Biochemist: The target is galactosyldiacylglycerol synthase from unclassified Acidobacteriota, possibly just one domain of it: MIKLYDNENENEVGIISEAQLDVLVEELADESLDEYTYNINPKVISYLEGSGADSDLITLLRRALGSRTSMELRYEPD

The starting antibody Fv, numbered sequentially along each chain, is: VH: EVQLQESGPSLVKPSQTLSLTCSVTGDSRKISEWSWIRKFPGNKLEYMGYINIMGITYYHPSLKSRISITRDTSKNQYYLQLNSVTTEDTATYYCASNFRGVWGAGTTVTVSS VL: DIVLTQSPATLSVTPGDSVSLSCRASQSVNNFLHWYQQKSHESPRLLIKYAKVLASGIPSRFSGSGSGTDFTLSINSVETEDFGMYFCQQLYSDIHTFGGGTKLEIK

Co-folded model of the target and the binder:
């Protein structure tokens, strides 16, 4: 399992499977900021959904973003 | 664009270790996992295992005692070792990123005396 | 291990026919299922990702449906280049198992 963090407030936002992480890495390579960090915004989330990301992952990302226009998401081993 | 190429011996004797290298060219940032798969005579595909972007490995339980998947990220190379081979390990071996759907050309390995 | 059962094992058709290939999983794999085509002496080619999403460069006569345990690959109006082996693969579990394959052959 992989832990996800909101890099702006350092809160843990959820735990995802290896398969869900593989979707993030595969589809978001161009959104990578640095080591294990991604810039997430509504357009990025919609792109993931259209690319076939599962609904649980999409729901988690939307909740983590909340009302913000963007956030930095980081992943670590559990 | 990412390209994968397998290399290694085409003939290995029983009881020896099969060692294969996967060389990756192009933008590997889009690769989330590096898998080894083999195709037996008769077109059966067997997923052997993978190493993920964090270096964590997962192996098929039937191979767990004999398999090792490792990497050298500075060379963009990924390695398969399969110990104590028998004639039943004769197959075409592929490296792949299955989430991306990109496969190497495959390398045929025969295990024979 | 999650077992994928593909049926039929062989499907004999005439170009222009429409066909459906089945893949059934021993437990739910959500939408983490890919479909591949493999012709003789070639590497597998990704056709459908995540059960339903057409892979880049794949003709629209291919489509995928299903979720959970029951998945279907459909080919509308088979063309001569479509003959070969078809595999499903689940990517839900840590070991990404394959189905046994369906051979699509000319009648």
């Amino acid at each position: 399992m992989i832990k996800l963090y909101d890099n702006e407030n350092e809160n843990e936002v959820g735990i995802i499977s290896e398969a869900q992480l593989d979707v993030l890495v595969e589809e978001l390579a161009d959104e990578s900021l640095d080591e294990y960090t991604y810039n997430i915004n509504p357009k990025v989330i919609s792109y993931l959904e259209g690319s076939g990301a599962d609904s649980d992952l999409i729901t988690l990302l939307r909740r983590a973003l909340g009302s913000r226009t963007s956030m930095e998401l980081r992943y670590e081993p559990d | 664009e990412v390209q994968l190429q397998e290399s290694g011996p085409s003939l290995v004797k029983p009881s020896q270790t099969l060692s294969l290298t996967c060389s990756v060219t192009g933008d590997s940032r889009k690769i989330s996992e590096w898998s080894w798969i083999r195709k037996f005579p008769g077109n059966k595909l067997e997923y052997m295992g993978y190493i993920n972007i964090m270096g964590i490995t997962y192996y098929h339980p039937s191979l767990k005692s004999r398999i090792s998947i490792t990497r050298d990220t500075s060379k963009n190379q990924y390695y398969l070792q399969l110990n104590s081979v028998t004639t039943e390990d004769t197959a075409t071996y592929y490296c792949a990123s299955n989430f991306r759907g990109v496969w190497g050309a495959g390398t045929t390995v025969t295990v024979s005396s | 291990d999650i077992v994928l059962t593909q049926s039929p094992a062989t499907l004999s058709v005439t170009p222009g026919d429409s066909v459906s290939l089945s893949c059934r999983a021993s437990q739910s794999v959500n939408n983490f299922l890919h479909w591949y085509q493999q012709k003789s002496h070639e590497s597998p080619r990704l056709l459908i990702k995540y059960a339903k999403v057409l892979a880049s460069g794949i003709p629209s006569r291919f489509s995928g449906s299903g979720s959970g345990t029951d998945f279907t690959l459909s080919i509308n109006s088979v063309e001569t280049e479509d003959f070969g082996m078809y595999f499903c693969q689940q990517l839900y579990s840590d070991i990404h198992t394959f189905g046994g394959g369906t051979k699509l052959e000319i009648k």

Structural biologist: Every structure and binding outcome here is a computed prediction, not a measurement.

Biochemist: The first round is light-chain F32Y, where the phenylalanine rests against target A19 and D54. Is the variant predicted to bind more strongly?

Structural biologist: Yes, and it becomes the template. Tyrosine keeps that packing, reaches target V23 and hydrogen-bonds to D54. Its hydroxyl probably gives the carboxylate a partner while the ring stays in place.

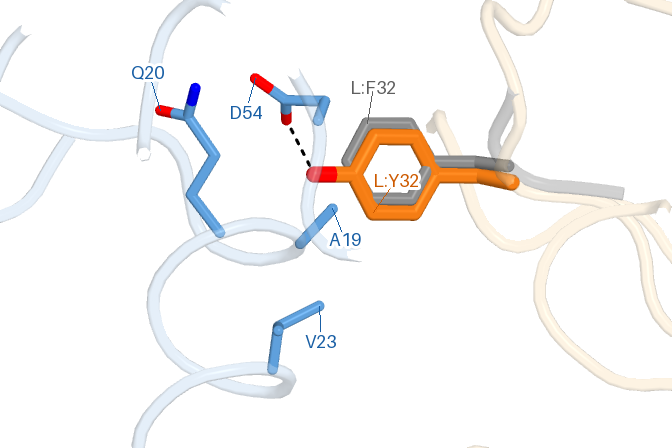
Light-chain F32Y beside target A19, Q20, V23 and D54, with the old side chain gray, the new one orange and target residues blue. In every panel, a dashed line is a polar contact in that particular model; only those that persist from model to model count as bonds in the text.

Biochemist: Heavy-chain I56, in CDR-H2, has no consistent contact with the target. Is I56R tolerated?

Structural biologist: Yes, and predicted affinity even improves, so it joins the template. Arginine forms salt bridges with target E18 and D78. A long, positive side chain seems to suit acids that isoleucine cannot pair with.

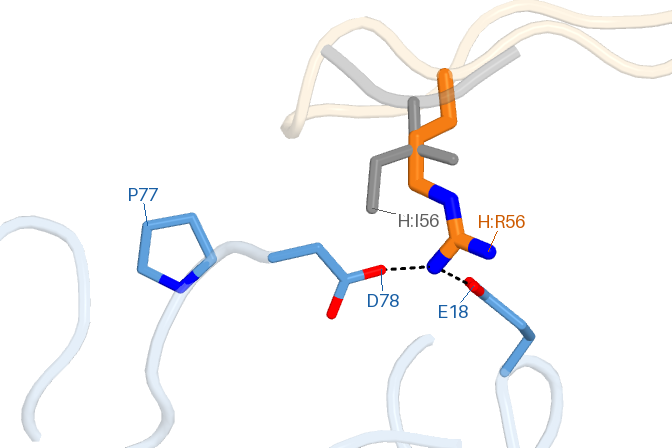
Heavy-chain I56R with target E18, P77 and D78.

Biochemist: How would you rate light-chain N30Q? The asparagine only grazes target D54.

Structural biologist: Most likely harmful to predicted binding, so we keep N30. Glutamine also just grazes D54, and light-chain V53 gains contact with target S51. These contacts don't explain the decline.

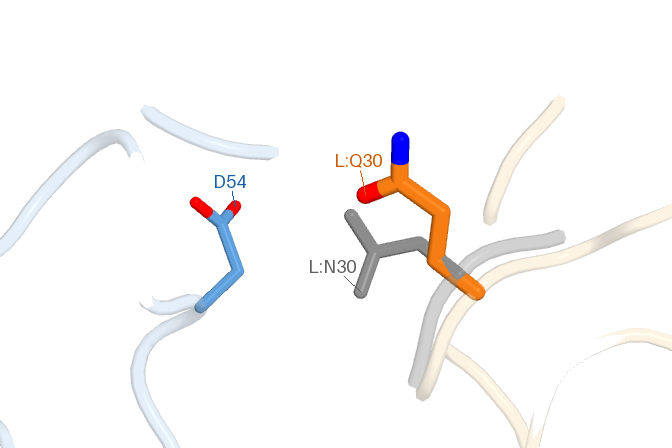
Light-chain N30Q near target D54.

Biochemist: Light-chain K52, in CDR-L2, has no lasting target contact. Does K52T make a stronger binder?

Structural biologist: No, it is predicted to bind about as well, and the template stands. Threonine doesn't engage the target either. Heavy-chain R56 loses its salt bridge to target D78, apparently at little cost.

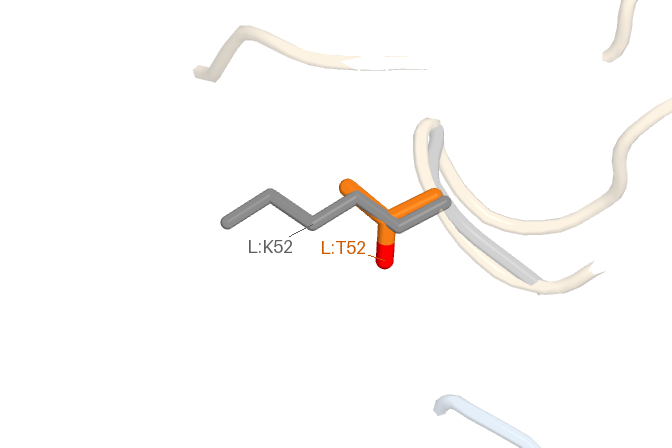
Light-chain K52T, with no target residue close enough to draw.

Biochemist: Heavy-chain F99, in CDR-H3, lies against target A19, D22, V23 and E26. Is F99L tolerated?

Structural biologist: No, predicted affinity drops, and F99 stays. Leucine retains D22 and E26 but loses A19 and V23. It probably lacks the reach to cover the nonpolar part of this helix.

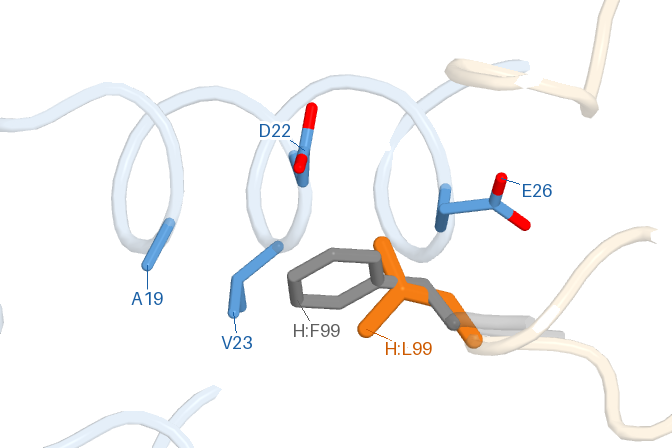
Heavy-chain F99L with target A19, D22, V23 and E26.

Biochemist: How do you rate light-chain Y32G/Y50F? Y32 packs against target A19 and D54 and hydrogen-bonds to D54, while Y50 covers target V23 and G52.

Structural biologist: Very harmful, by prediction, so neither is kept. F50 preserves its packing, but G32 has no stable contact. Heavy-chain F99 also loses its packing on target E26, and heavy-chain R100 its salt bridge there. I suspect the missing ring at 32, though the pair doesn't separate the causes.

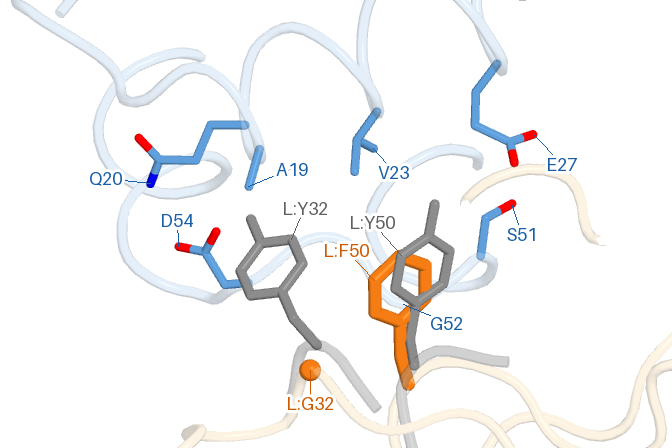
Light-chain Y32G/Y50F with target A19, Q20, V23, E27, S51, G52 and D54.

Biochemist: Heavy-chain S32, in CDR-H1, nestles against target D22, V25 and E26. It hydrogen-bonds to both acids, and its backbone also bonds to E26. Is S32G stronger?

Structural biologist: No, it is a weaker binder in the model, so serine stays. Glycine holds no steady contact, and heavy-chain K30 leaves target A29. Heavy-chain R29 picks up target V25 and E26, but that seemingly cannot replace a hydroxyl placed between acids.

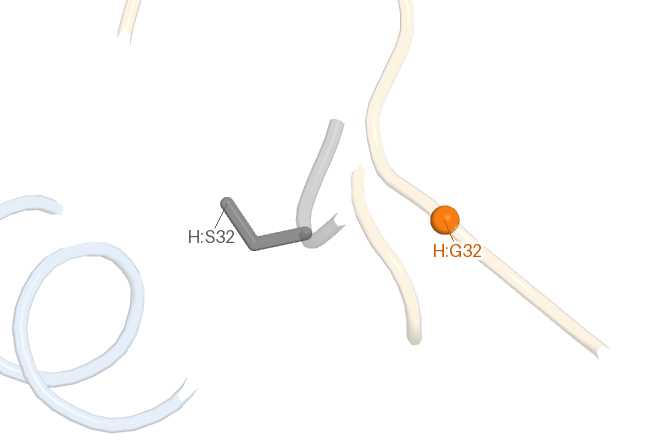
Heavy-chain S32G, with the old binder laid onto the new pose and no target residue close enough to draw.

Biochemist: Heavy-chain S97, in CDR-H3, hydrogen-bonds to target E26. Is S97P tolerated?

Structural biologist: No, predicted affinity falls sharply, and the swap is dropped. Proline cannot donate that bond. Heavy-chain S32 and F99 stop packing on E26, while heavy-chain R56 loses target E18 and heavy-chain E33 comes near that like charge. Such widespread change suggests that proline distorts the loop.

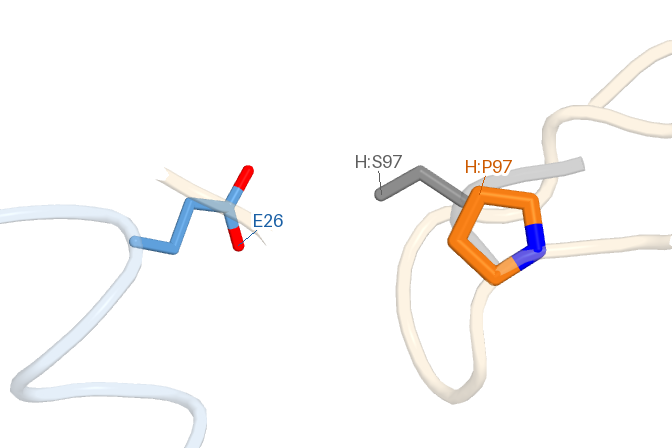
Heavy-chain S97P beside target E26.

Biochemist: Rate light-chain L91I, in CDR-L3, where leucine just brushes target A19.

Structural biologist: Probably harmful to modelled binding, so L91 remains. Isoleucine brushes A19 too, but heavy-chain S32 loses its hydrogen bond to target D22. Branching nearer the backbone may shift the neighboring loops, though the local contacts show no cause.

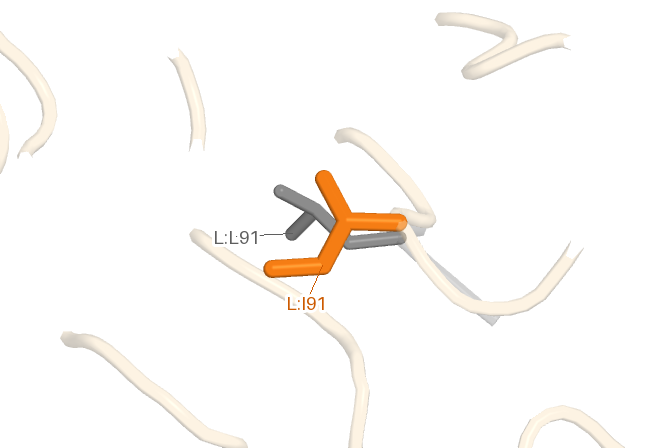
Light-chain L91I, with no target residue near enough to show.

Biochemist: Back to light-chain Y32, with its packing on target A19 and D54 and its hydrogen bond to D54. Is Y32W stronger?

Structural biologist: No, it is predicted to be far weaker, and tyrosine stays. The complex has no reliable arrangement, so I can't describe new contacts. The larger indole may not fit a space that accepts phenylalanine and tyrosine.

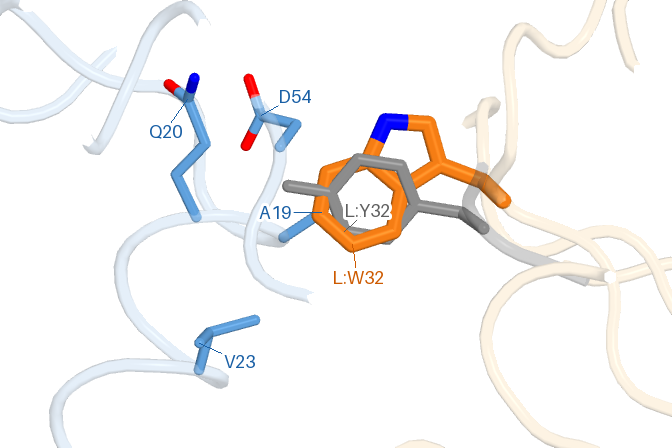
Light-chain Y32W with target A19, Q20, V23 and D54.

Biochemist: Heavy-chain I31 makes only glancing contact with target V25 and E26. Is I31L tolerated?

Structural biologist: No, computed affinity is lower, so we keep I31. Leucine packs against target E35 instead. Heavy-chain R29 gains a salt bridge to E26, but heavy-chain S32 loses target D22 and heavy-chain K30 loses target A29. Isoleucine may help position CDR-H1 for its neighbors.

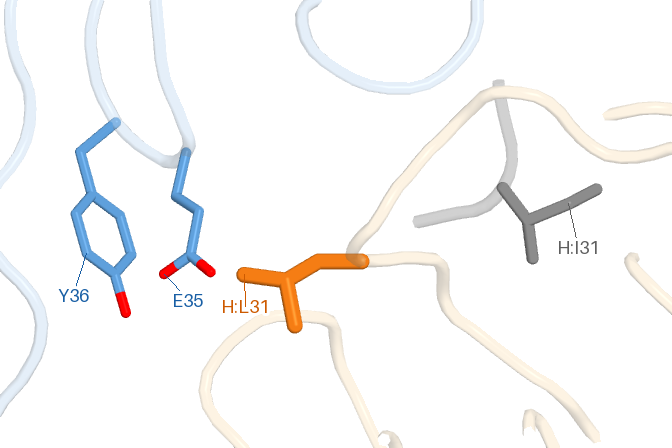
Heavy-chain I31L with target E35 and Y36, the old binder laid onto the new pose.

Biochemist: How about heavy-chain N98G/F99M? N98 has no regular target contact, and F99 covers target A19, D22, V23 and E26.

Structural biologist: Most likely neutral for predicted binding, so the template is unchanged. M99 retains all but V23 and adds a backbone hydrogen bond to E26. G98 skims E26, while heavy-chain R100 loses its salt bridge there. Methionine may reach A19 better than leucine does, but the glycine could also contribute.

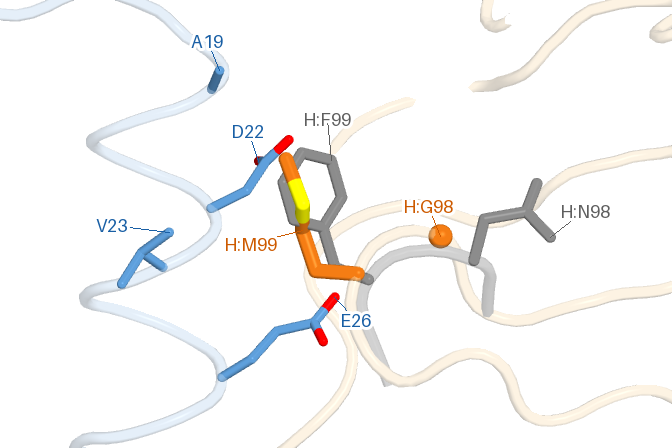
Heavy-chain N98G/F99M with target A19, D22, V23 and E26.

Biochemist: Heavy-chain S32 again, touching target V25 and hydrogen-bonded to target D22 and E26. Does S32H bind more strongly?

Structural biologist: No, the prediction is much weaker, and S32 stays. Histidine hydrogen-bonds to target E18 and packs against L21, D22 and V25, but the bonds to D22 and E26 are gone. Taken with glycine, this suggests the site needs a side chain that is both small and polar.

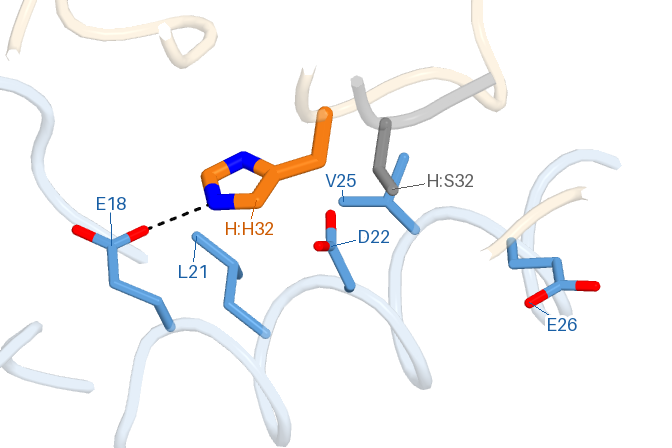
Heavy-chain S32H with target E18, L21, D22, V25 and E26.

Biochemist: Light-chain Y92, in CDR-L3, hardly meets target A19. Is Y92W tolerated?

Structural biologist: Yes, with predicted affinity about unchanged, so it isn't carried forward. Tryptophan's contact with A19 is just as faint. The extra ring presumably finds little to cover.

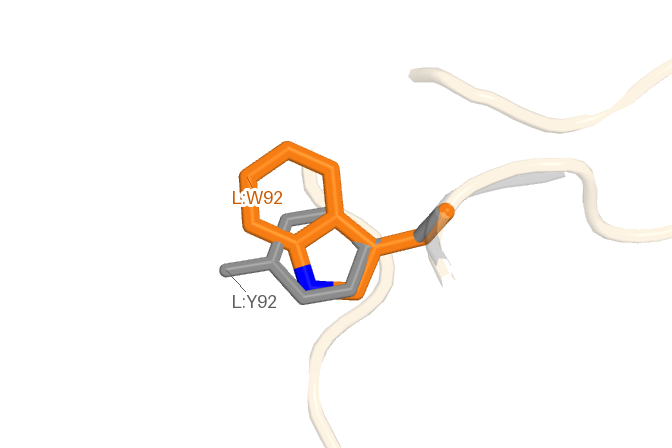
Light-chain Y92W, with no target residue close enough to draw.

Biochemist: Rate heavy-chain I53W/light-chain D94S. I53 sits against target V25, and D94 grazes target E18.

Structural biologist: Most likely beneficial to predicted binding, and both enter the template. W53 spreads over target L21, V25 and Y75, while S94 has no steady contact. Light-chain N31 and V53 gain packing on target D54 and S51, respectively, though heavy-chain N52 loses its hydrogen bond to E18. Covering a hydrophobic patch could help, as could removing an acid near E18, so neither swap gets sole credit.

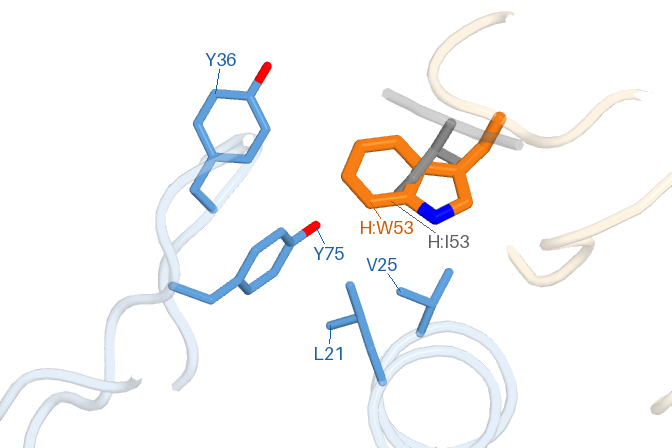
Heavy-chain I53W with target L21, V25, Y36 and Y75.

Biochemist: Light-chain A55, in CDR-L2, has no persistent target contact. Is A55E stronger?

Structural biologist: No, its expected binding is about the same, and A55 stays. Glutamate makes no steady contact either, so its charge is probably too remote to matter.

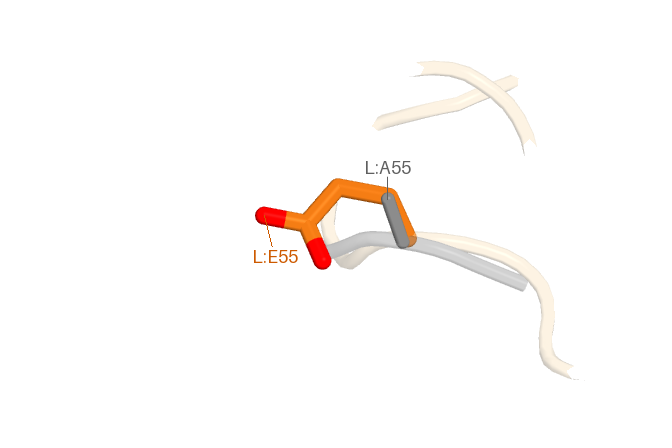
Light-chain A55E, with no target residue near enough to show.

Biochemist: Which design is best overall?

Structural biologist: The template with heavy-chain I53W/I56R and light-chain F32Y/D94S. It is predicted to bind far better than the start, with a confidently modelled interface: VH: EVQLQESGPSLVKPSQTLSLTCSVTGDSRKISEWSWIRKFPGNKLEYMGYINWMGRTYYHPSLKSRISITRDTSKNQYYLQLNSVTTEDTATYYCASNFRGVWGAGTTVTVSS VL: DIVLTQSPATLSVTPGDSVSLSCRASQSVNNYLHWYQQKSHESPRLLIKYAKVLASGIPSRFSGSGSGTDFTLSINSVETEDFGMYFCQQLYSSIHTFGGGTKLEIK

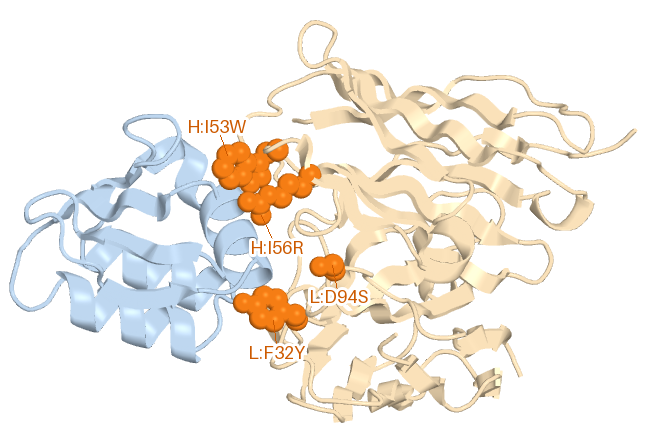
The whole final complex, with the target pale blue, the binder pale orange and side chains that differ from the start as orange spheres.

Biochemist: What does this target want from a binder?

Structural biologist: The predictions favor positive charges and hydroxyls facing its acids. Heavy-chain R56 pairs with target E18 and D78, heavy-chain R29 with D30, heavy-chain R100 with E26, and light-chain K49 with E27. Small serines at heavy-chain 32 and 97 suit target D22 and E26, and tyrosine at light-chain 32 suits target D54.

The nonpolar surface appears to want broad or long side chains: heavy-chain F99 along the target helix near A19, light-chain Y50 over target V23 and G52, and probably heavy-chain W53 over target L21, V25 and Y75.

The predictions argue against glycine or histidine at heavy-chain 32, proline at 97, leucine at 99 and tryptophan at light-chain 32. They also favor keeping heavy-chain I31 and light-chain N30 and L91, where even conservative swaps weaken modelled binding despite scant contact with the target.